The binder covers an exposed β-strand edge of a MORN variant repeat protein from Leptotrichia, along with an adjoining loop and nearby hydrophobic side chains. It is a 94-residue minibinder. No experiment underlies the structures or binding outcomes described here; all are computed predictions.

Target sequence: MRYLYVDDLDISGTLTFEIKNGRMVKFEARDSKTGKLEFSAQYNQSGPVGEMEEYYDNGKLYRKSTLRKKNNFHPFSNPDDFKDYVEYYEIYDINTGEIVKKESLANKTGIIWRYNSKTGKLEMESHLENGKIFLQKEYGEDGKIIQEYNY

Starting binder: MKETVDVTLNIDIDDGDFSMEIYGDKDSVAYKVILKVLKEFAEKGIKKVREEEKRDKKKGIRRSKRERKLRVYQRIADNVNEGLKEQREKEEKQ

Predicted structure:
């Protein structure tokens, strides 16, 4: 995941902001060197409810997310805080474009799946209960679990 | 009316490389909105690094990247504040 966020600061990207009537309505993040779209988000005019799209390195849709009504999401939000601003998401297969995961996080309970942006293979799953991650599983390139973290 | 503002950032903490370019109509409301967003980003970054410094100092932990991060955030804030100052001075000439 390649949000422009506070803790990383090793950044090579261009953010494009669309503003209507003094309000931000959309933004996109692109790699500076390749021009490829990495991330976009769109807000509703009457409230903070919005949608977010993220892309694989090949430009295909990776994840489509619905943001919480009361969210503090912005272009510089930390991807590790996904559980705090996303209410629902769908993940798409890198090759077929078919949905491979659907998850509601409306009650801050569920699973956060993460796939590799280049290969499209599962990298991580994080198990969330009542706003707290209690289990994480890390996957190797062969699809086998290489590490489990219990909290 | 929709307006577009682009911000290009190239930052390498280890090498000390920094560039930030803001593209758009400098007289527009949209440009001012983006300057304020970047200002808030920089200020939150400085605050977060200072909080981490206090936490790490209590535990005897030193982190070499912290000073470099502060410099980057300050440079962003300085560029933004300069842009805001230019807009204010332009408005006062009218």
């Amino acid at each position: 995941m390649r949000y422009l966020y506070v803790d990383d600061l090793d950044i090579s990207g261009t953010l494009t902001f669309e503003i209507k009537n003094g309000r931000m309505v959309k933004f996109e993040a692109r790699d500076s060197k390749t021009g490829k779209l990495e991330f976009s988000a769109q807000y509703n005019q009457s409230g903070p409810v919005g949608e977010m799209e993220e892309y694989y390195d090949n430009g295909k849709l990776y994840r489509k997310s619905t943001l919480r009504k009361k969210n503090n999401f912005h272009p510089f939000s930390n991807p590790d805080d996904f559980k705090d601003y996303v209410e629902y998401y769908e993940i798409y297969d890198i090759n077929t474009g078919e949905i491979v995961k659907k998850e509601s996080l409306a009650n801050k309970t569920g699973i956060i799946w993460r796939y590799n942006s280049k290969t499209g293979k599962l990298e991580m799953e994080s198990h969330l209960e009542n706003g707290k991650i209690f289990l994480q599983k890390e996957y190797g390139e062969d699809g086998k679990i290489i590490q489990e973290y219990n909290y | 009316m929709k307006e577009t503002v682009d911000v290009t950032l190239n930052i390498d903490i280890d090498d000390g490389d920094f560039s930030m370019e803001i593209y758009g109509d400098k007289d527009s409301v949209a440009y001012k909105v983006i300057l304020k967003v970047l200002k808030e980003f920089a200020e939150k970054g400085i605050k977060k690094v200072r909080e981490e410094e206090k936490r790490d100092k209590k535990k005897g932990i030193r982190r070499s990247k912290r000073e470099r991060k502060l410099r980057v955030y300050q440079r962003i804030a300085d560029n933004v504040n300069e842009g805001l100052k230019e807009q204010r001075e332009k408005e006062e000439k009218q």

In the starting model, the binder's first strand pairs with the target's, running from target I11 to I19. The binder's first helix lies against target F17, I19 and F76, and its second meets target V6, D7 and L9. Each design is built from, and compared with, the incumbent, the best design so far.

## Design 1: D6->E and V7->I

The variant carrying D6->E and V7->I is likely to bind about as well as the incumbent. Both swaps lie in the binder's first strand. E6 still rests against target T14 but lacks the aspartate's hydrogen bond to T16. I7 keeps the backbone pairing with target L15 and the contact with F17, and also reaches F76. Small gains and losses may cancel, and neither swap is kept.

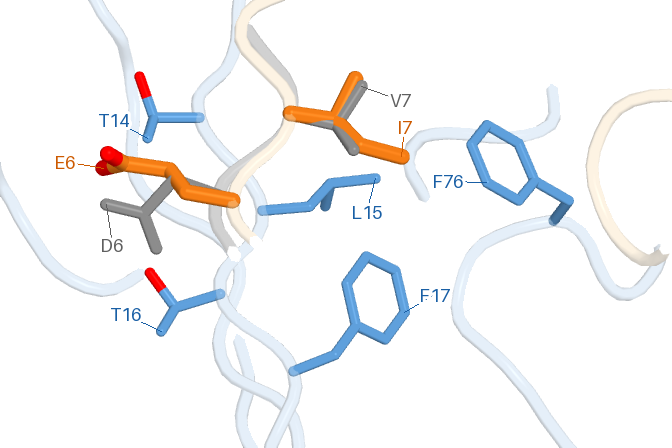
Binder swaps D6->E and V7->I near target T14, T16, F17 and F76, with old side chains gray, new ones orange and target residues blue. Dashes in these pictures mark polar contacts in a single prediction; only those that persist from model to model count as bonds in the text.

## Design 2: K2->E and E3->V

With K2->E and E3->V applied, predicted binding is greatly reduced. At the start of the binder's strand, K2 forms a salt bridge with target E18, and E3 pairs with the backbone of target I19. The variant cannot be placed reliably, so its contacts are unknown. An acid facing E18 could be repelled, but either swap may be responsible.

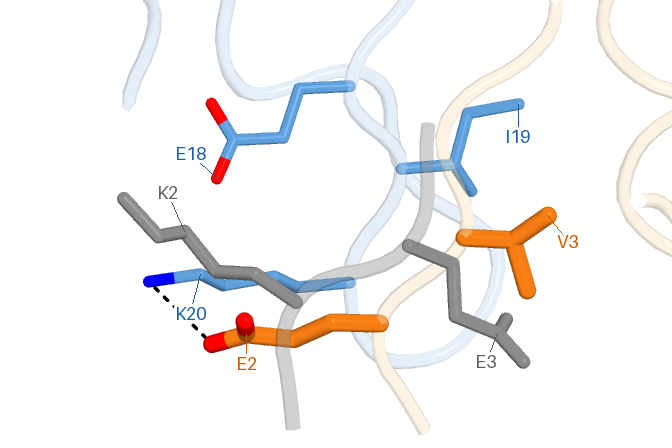
Binder swaps K2->E and E3->V beside target E18, I19 and K20.

## Design 3: D6->L and A30->I

For D6->L with A30->I, the computed verdict is reduced binding. The binder's strand slips by two residues: V5 pairs with target I19 instead of F17, and L6 lies against target E18 instead of T14 and T16. In the first helix, I30 retains the alanine's contact with target I19 and adds G22. The slip, which costs binder K2 its salt bridge, may explain the decline.

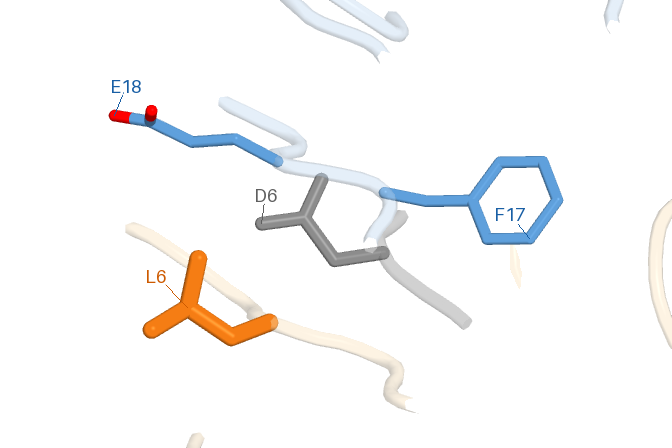
Binder swap D6->L near target F17 and E18, with the old binder laid onto the new pose.

## Design 4: N79->F

The N79->F swap gives a complex predicted to be much looser than the incumbent's. N79, in the binder's second helix, has no consistent contact with the target, and the variant finds no dependable placement. The contacts do not explain this loss.

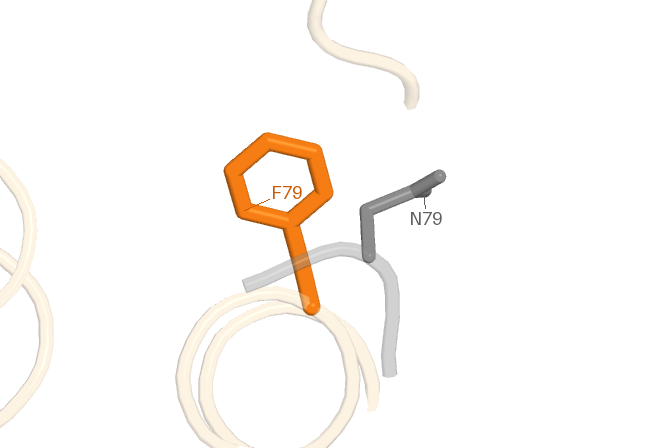
Binder swap N79->F, with no target residue close enough to be drawn.

## Design 5: A30->W

There is reason to expect that A30->W makes binding much weaker. The tryptophan keeps the contact with target I19 and reaches M24, but binder V7 loses target F17 and binder I13 loses target D10. A large ring under the first helix probably disturbs a fit that alanine allows.

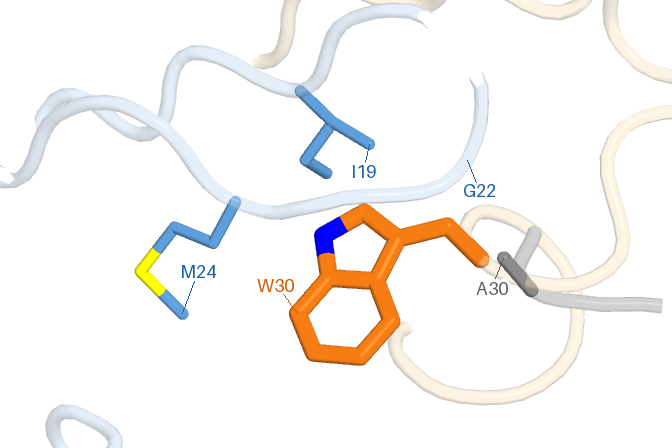
Binder swap A30->W near target I19, G22 and M24, with the old binder laid onto the new pose.

## Design 6: L9->I and N10->T

The variant with L9->I and N10->T is predicted to bind far less avidly than the incumbent. Within the paired strand, binder L9 bonds backbone to backbone with target G13, and binder N10 hydrogen-bonds to target S12. No trustworthy binding geometry emerges for the variant. Both new side chains branch at the β-carbon and could crowd this stretch, though their effects cannot be separated.

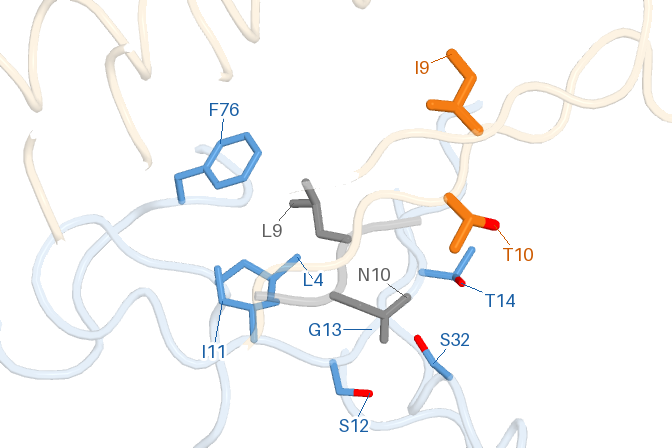
Binder swaps L9->I and N10->T near target I11, S12, G13 and T14, with the variant laid onto the earlier pose.

## Design 7: D6->Q

With D6->Q applied, binding is presumably maintained. Glutamine preserves the hydrogen bond to target T16 and the contact with T14, so this strand position appears not to need a negative charge. The incumbent stays.

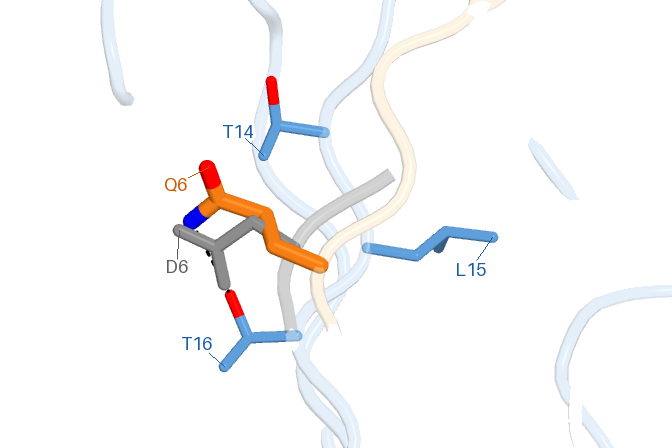
Binder swap D6->Q opposite target T14, L15 and T16.

## Design 8: I11->Y and I34->V

The predicted verdict on I11->Y with I34->V is essentially unchanged binding. Binder Y11 keeps the strand's backbone pairing with target I11, and its side chain now meets that residue instead of target L9. In the first helix, V34 holds target F17 but gives up I19, which binder V33 picks up. The hydrophobic contacts seem merely redistributed, and the pair is not adopted.

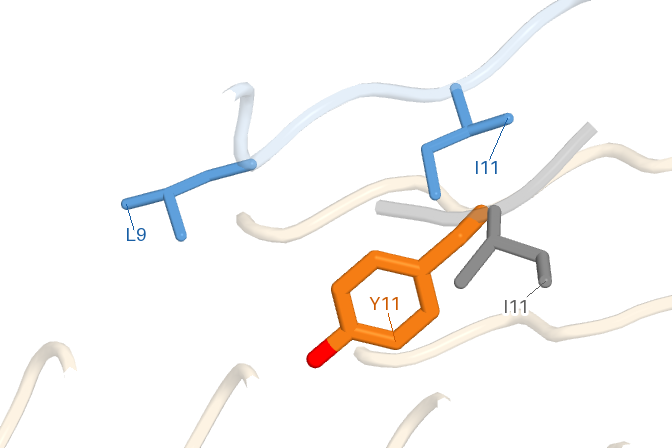
Binder swap I11->Y beside target L9 and I11.

## Design 9: T4->S and I11->P

Combining T4->S with I11->P gives a modelled complex far looser than the incumbent's. Binder position 4 only grazes the target with either residue. P11 touches target S12, but the pairing with target I11 disappears, as does the hydrogen bond from binder I13 to target D10. Proline has no amide hydrogen to donate, which makes it the likelier cause, although it is not tested alone.

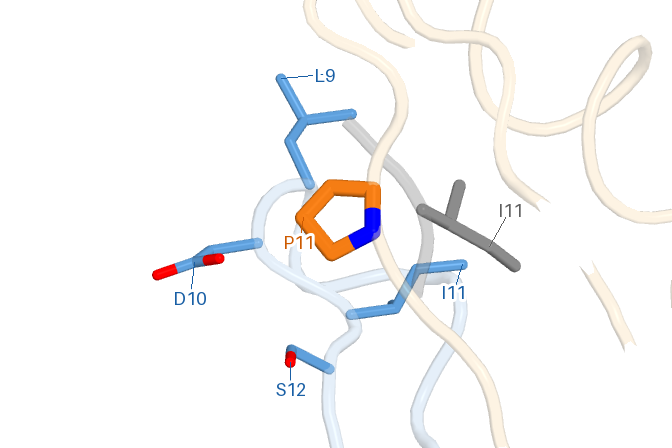
Binder swap I11->P near target L9, D10, I11 and S12.

## Design 10: T4->V

T4->V is expected to make binding neither stronger nor weaker. Valine is close to threonine in shape and likewise only brushes target F17 and E18, now along with T16. The hydroxyl at this strand position seems dispensable, and the incumbent stands.

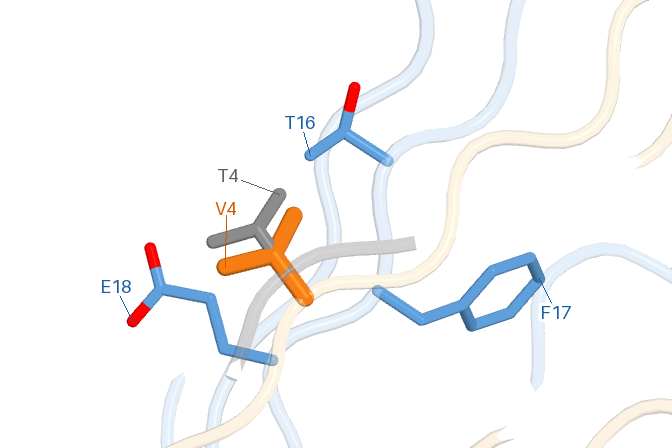
Binder swap T4->V near target T16, F17 and E18.

## Design 11: K65->Y

The K65->Y variant is likely to match the incumbent in binding. In the binder's second helix, the lysine skims target D10, whereas the tyrosine skims D7 and D8. Neither engages this acidic stretch closely, which may be why losing the charge matters little. The swap is set aside.

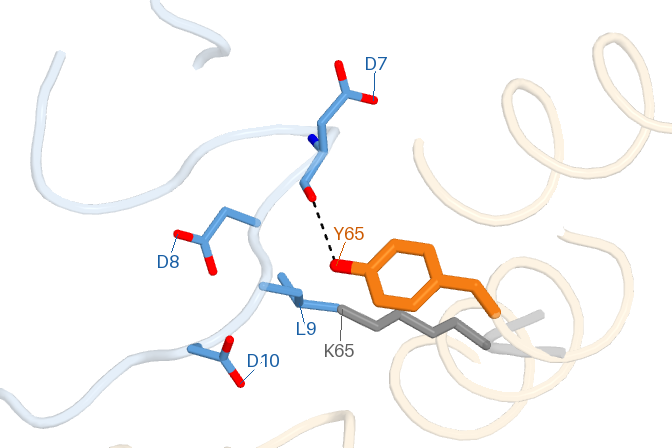
Binder swap K65->Y near target D7, D8, L9 and D10.

## Design 12: K2->Q

With K2->Q applied, predicted binding holds roughly steady. A hydrogen bond to target E18 replaces the salt bridge, so a neutral polar partner apparently suffices at this end of the strand. The incumbent keeps its lysine.

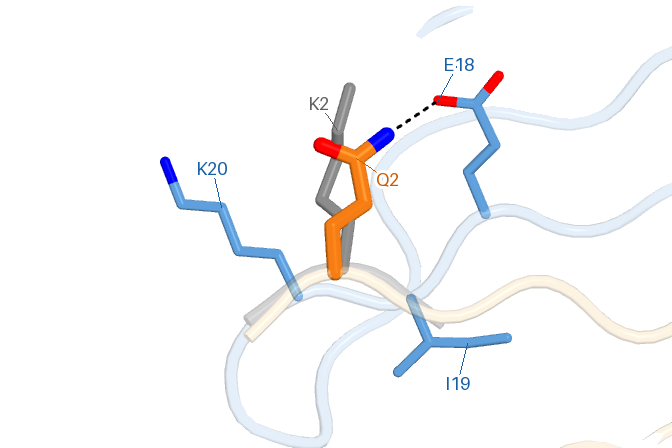
Binder swap K2->Q beside target E18, I19 and K20.

## Design 13: D6->M and I34->W

For D6->M with I34->W, the computed verdict is sharply reduced binding. W34 keeps target F17 but loses I19, and M6 moves from target T14 and T16 to E18 as the strand slips just as in design 3. Both designs combine a hydrophobic residue at binder position 6 with added bulk in the first helix, and either feature could displace the strand.

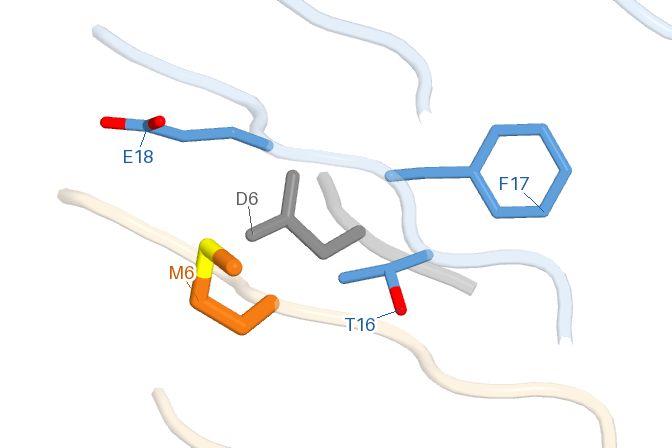
Binder swap D6->M near target T16, F17 and E18, with the old binder laid onto the new pose.

## Design 14: I34->V

On its own, I34->V is predicted to bind more tightly than the incumbent. The shorter side chain keeps target F17 and releases I19. No new contact accounts for the gain, though less bulk may let the first helix settle more comfortably. In design 8, I11->Y may have masked this benefit. The V34 variant becomes the incumbent.

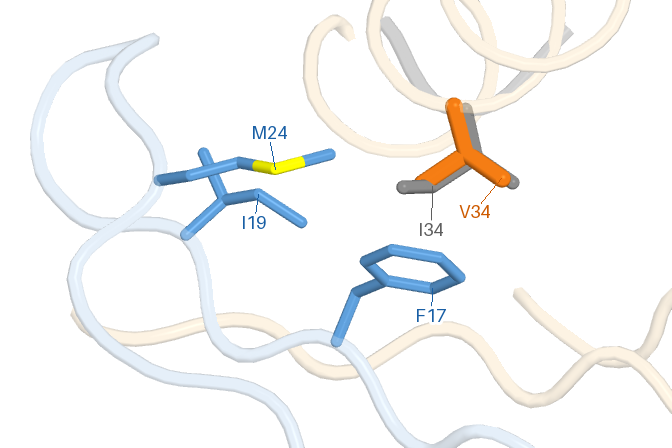
Binder swap I34->V near target F17, I19 and M24.

## Design 15: E3->M

There is reason to expect that E3->M weakens binding. Methionine retains the strand's backbone pairing with target I19, so the contacts offer no explanation. The swap is dropped, and it suggests that losing E3 may also have mattered in design 2.

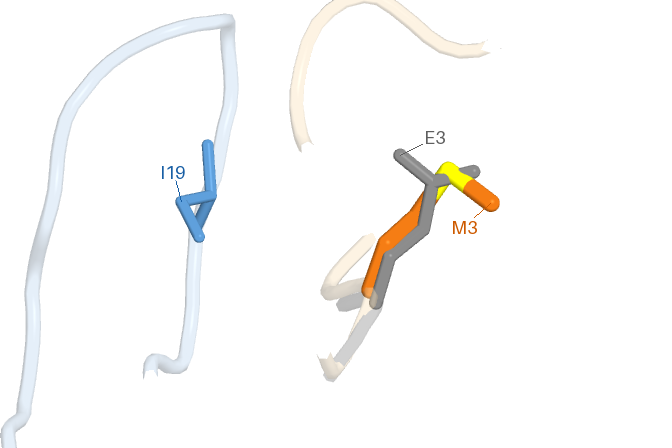
Binder swap E3->M beside target I19.

## Design 16: D6->T and Y73->K

The variant with D6->T and Y73->K is predicted to bind far more avidly than the incumbent. T6 only lightly contacts target T14, L15 and T16, losing the hydrogen bond to T16. In the second helix, Y73 had hydrogen-bonded to the backbone of target V6 and leaned on target L9. K73 instead lies along target I11 and L15, hydrogen-bonds to the S12 backbone and forms a salt bridge with E38. Lysine suits such a site, with a hydrocarbon stem for the nonpolar residues and a charged tip for the acid.

The binder shifts, with its M1 now pairing with target N21 and its second helix running across target F39, Y43 and F76. This broad engagement plausibly underlies the gain, but neither swap is isolated. Both pass into the new incumbent.

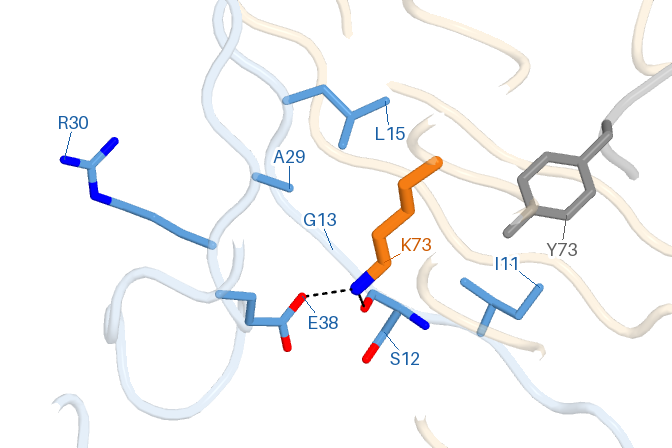
Binder swap Y73->K near target I11, S12, L15 and E38, with the old binder laid onto the new pose.

## Design 17: R62->V

With R62->V applied, binding is presumably preserved. In the loop before the second helix, arginine contacts target M124 and hydrogen-bonds to Y149. Valine keeps M124, trades Y149 for L4, and hydrogen-bonds through its backbone to target R114. The exchange appears even, and R62 stays.

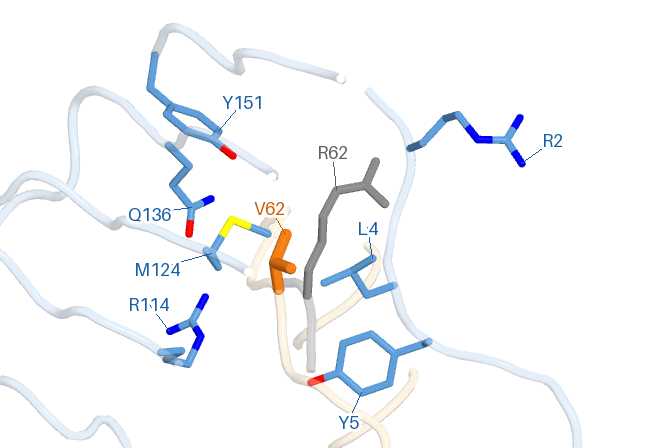
Binder swap R62->V near target L4, R114 and M124.

## Design 18: L9->I and K73->Y

The predicted verdict on L9->I with K73->Y is greatly reduced binding. Binder I9 still pairs with target G13, but its side chain meets target L4 instead of L15. Y73 returns to target L9, forfeiting the lysine's contacts with I11, S12, L15 and E38, and the binder shifts again. This fits an important role for K73, but L9->I also appears in the poorly performing design 6, so the cause remains uncertain.

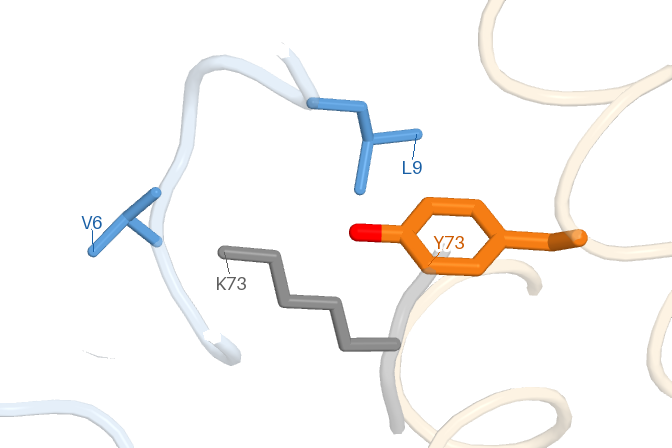
Binder swap K73->Y near target V6 and L9, with the old binder laid onto the new pose.

## What the target asks of a binder

The best design overall is design 16, which carries D6->T, I34->V and Y73->K. It is predicted to bind far better than the starting binder, through a confidently modelled interface.

Final binder: MKETVTVTLNIDIDDGDFSMEIYGDKDSVAYKVVLKVLKEFAEKGIKKVREEEKRDKKKGIRRSKRERKLRVKQRIADNVNEGLKEQREKEEKQ

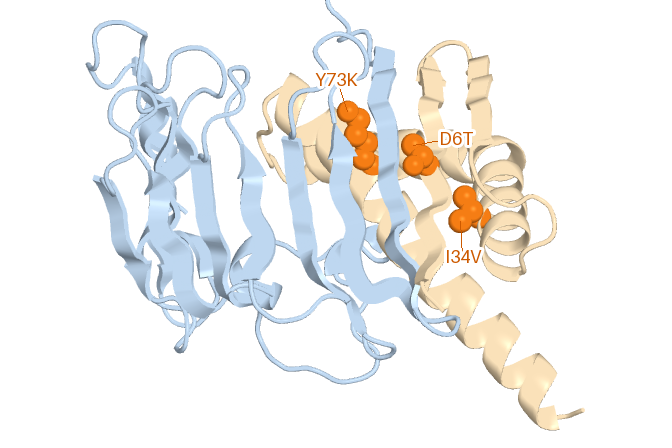
The final complex, with the target pale blue, the binder pale orange and side chains that differ from the start as orange spheres.

The predictions favor an unbroken strand pairing, in which binder M1, E3, V5, V7, L9, I11 and I13 meet target N21, I19, F17, L15, G13, I11 and L9, respectively. Along this strand they support lysine or glutamine at binder position 2, glutamate at 3, a polar residue at 6 and leucine at 9. In the first helix they favor small hydrophobic side chains, with A30 against target I19 and V34 against target F17.

In the second helix, the favored model has K73 reaching across target I11 and L15 to E38. Binder R66, E67 and R68 complement target D57, R114 and D7, while L70, I76, V80 and L84 cover target F39, L15, F17 and M24, although none of these supporting positions is varied. Binder positions 4, 62 and 65 tolerate the swaps tried.

The predictions argue against tryptophan at binder position 30, methionine at 3 and phenylalanine at 79. On the weaker evidence of paired swaps, they also discourage proline within the strand, an acid facing target E18, leucine or methionine at 6, isoleucine at 9, tryptophan at 34 and a return to tyrosine at 73.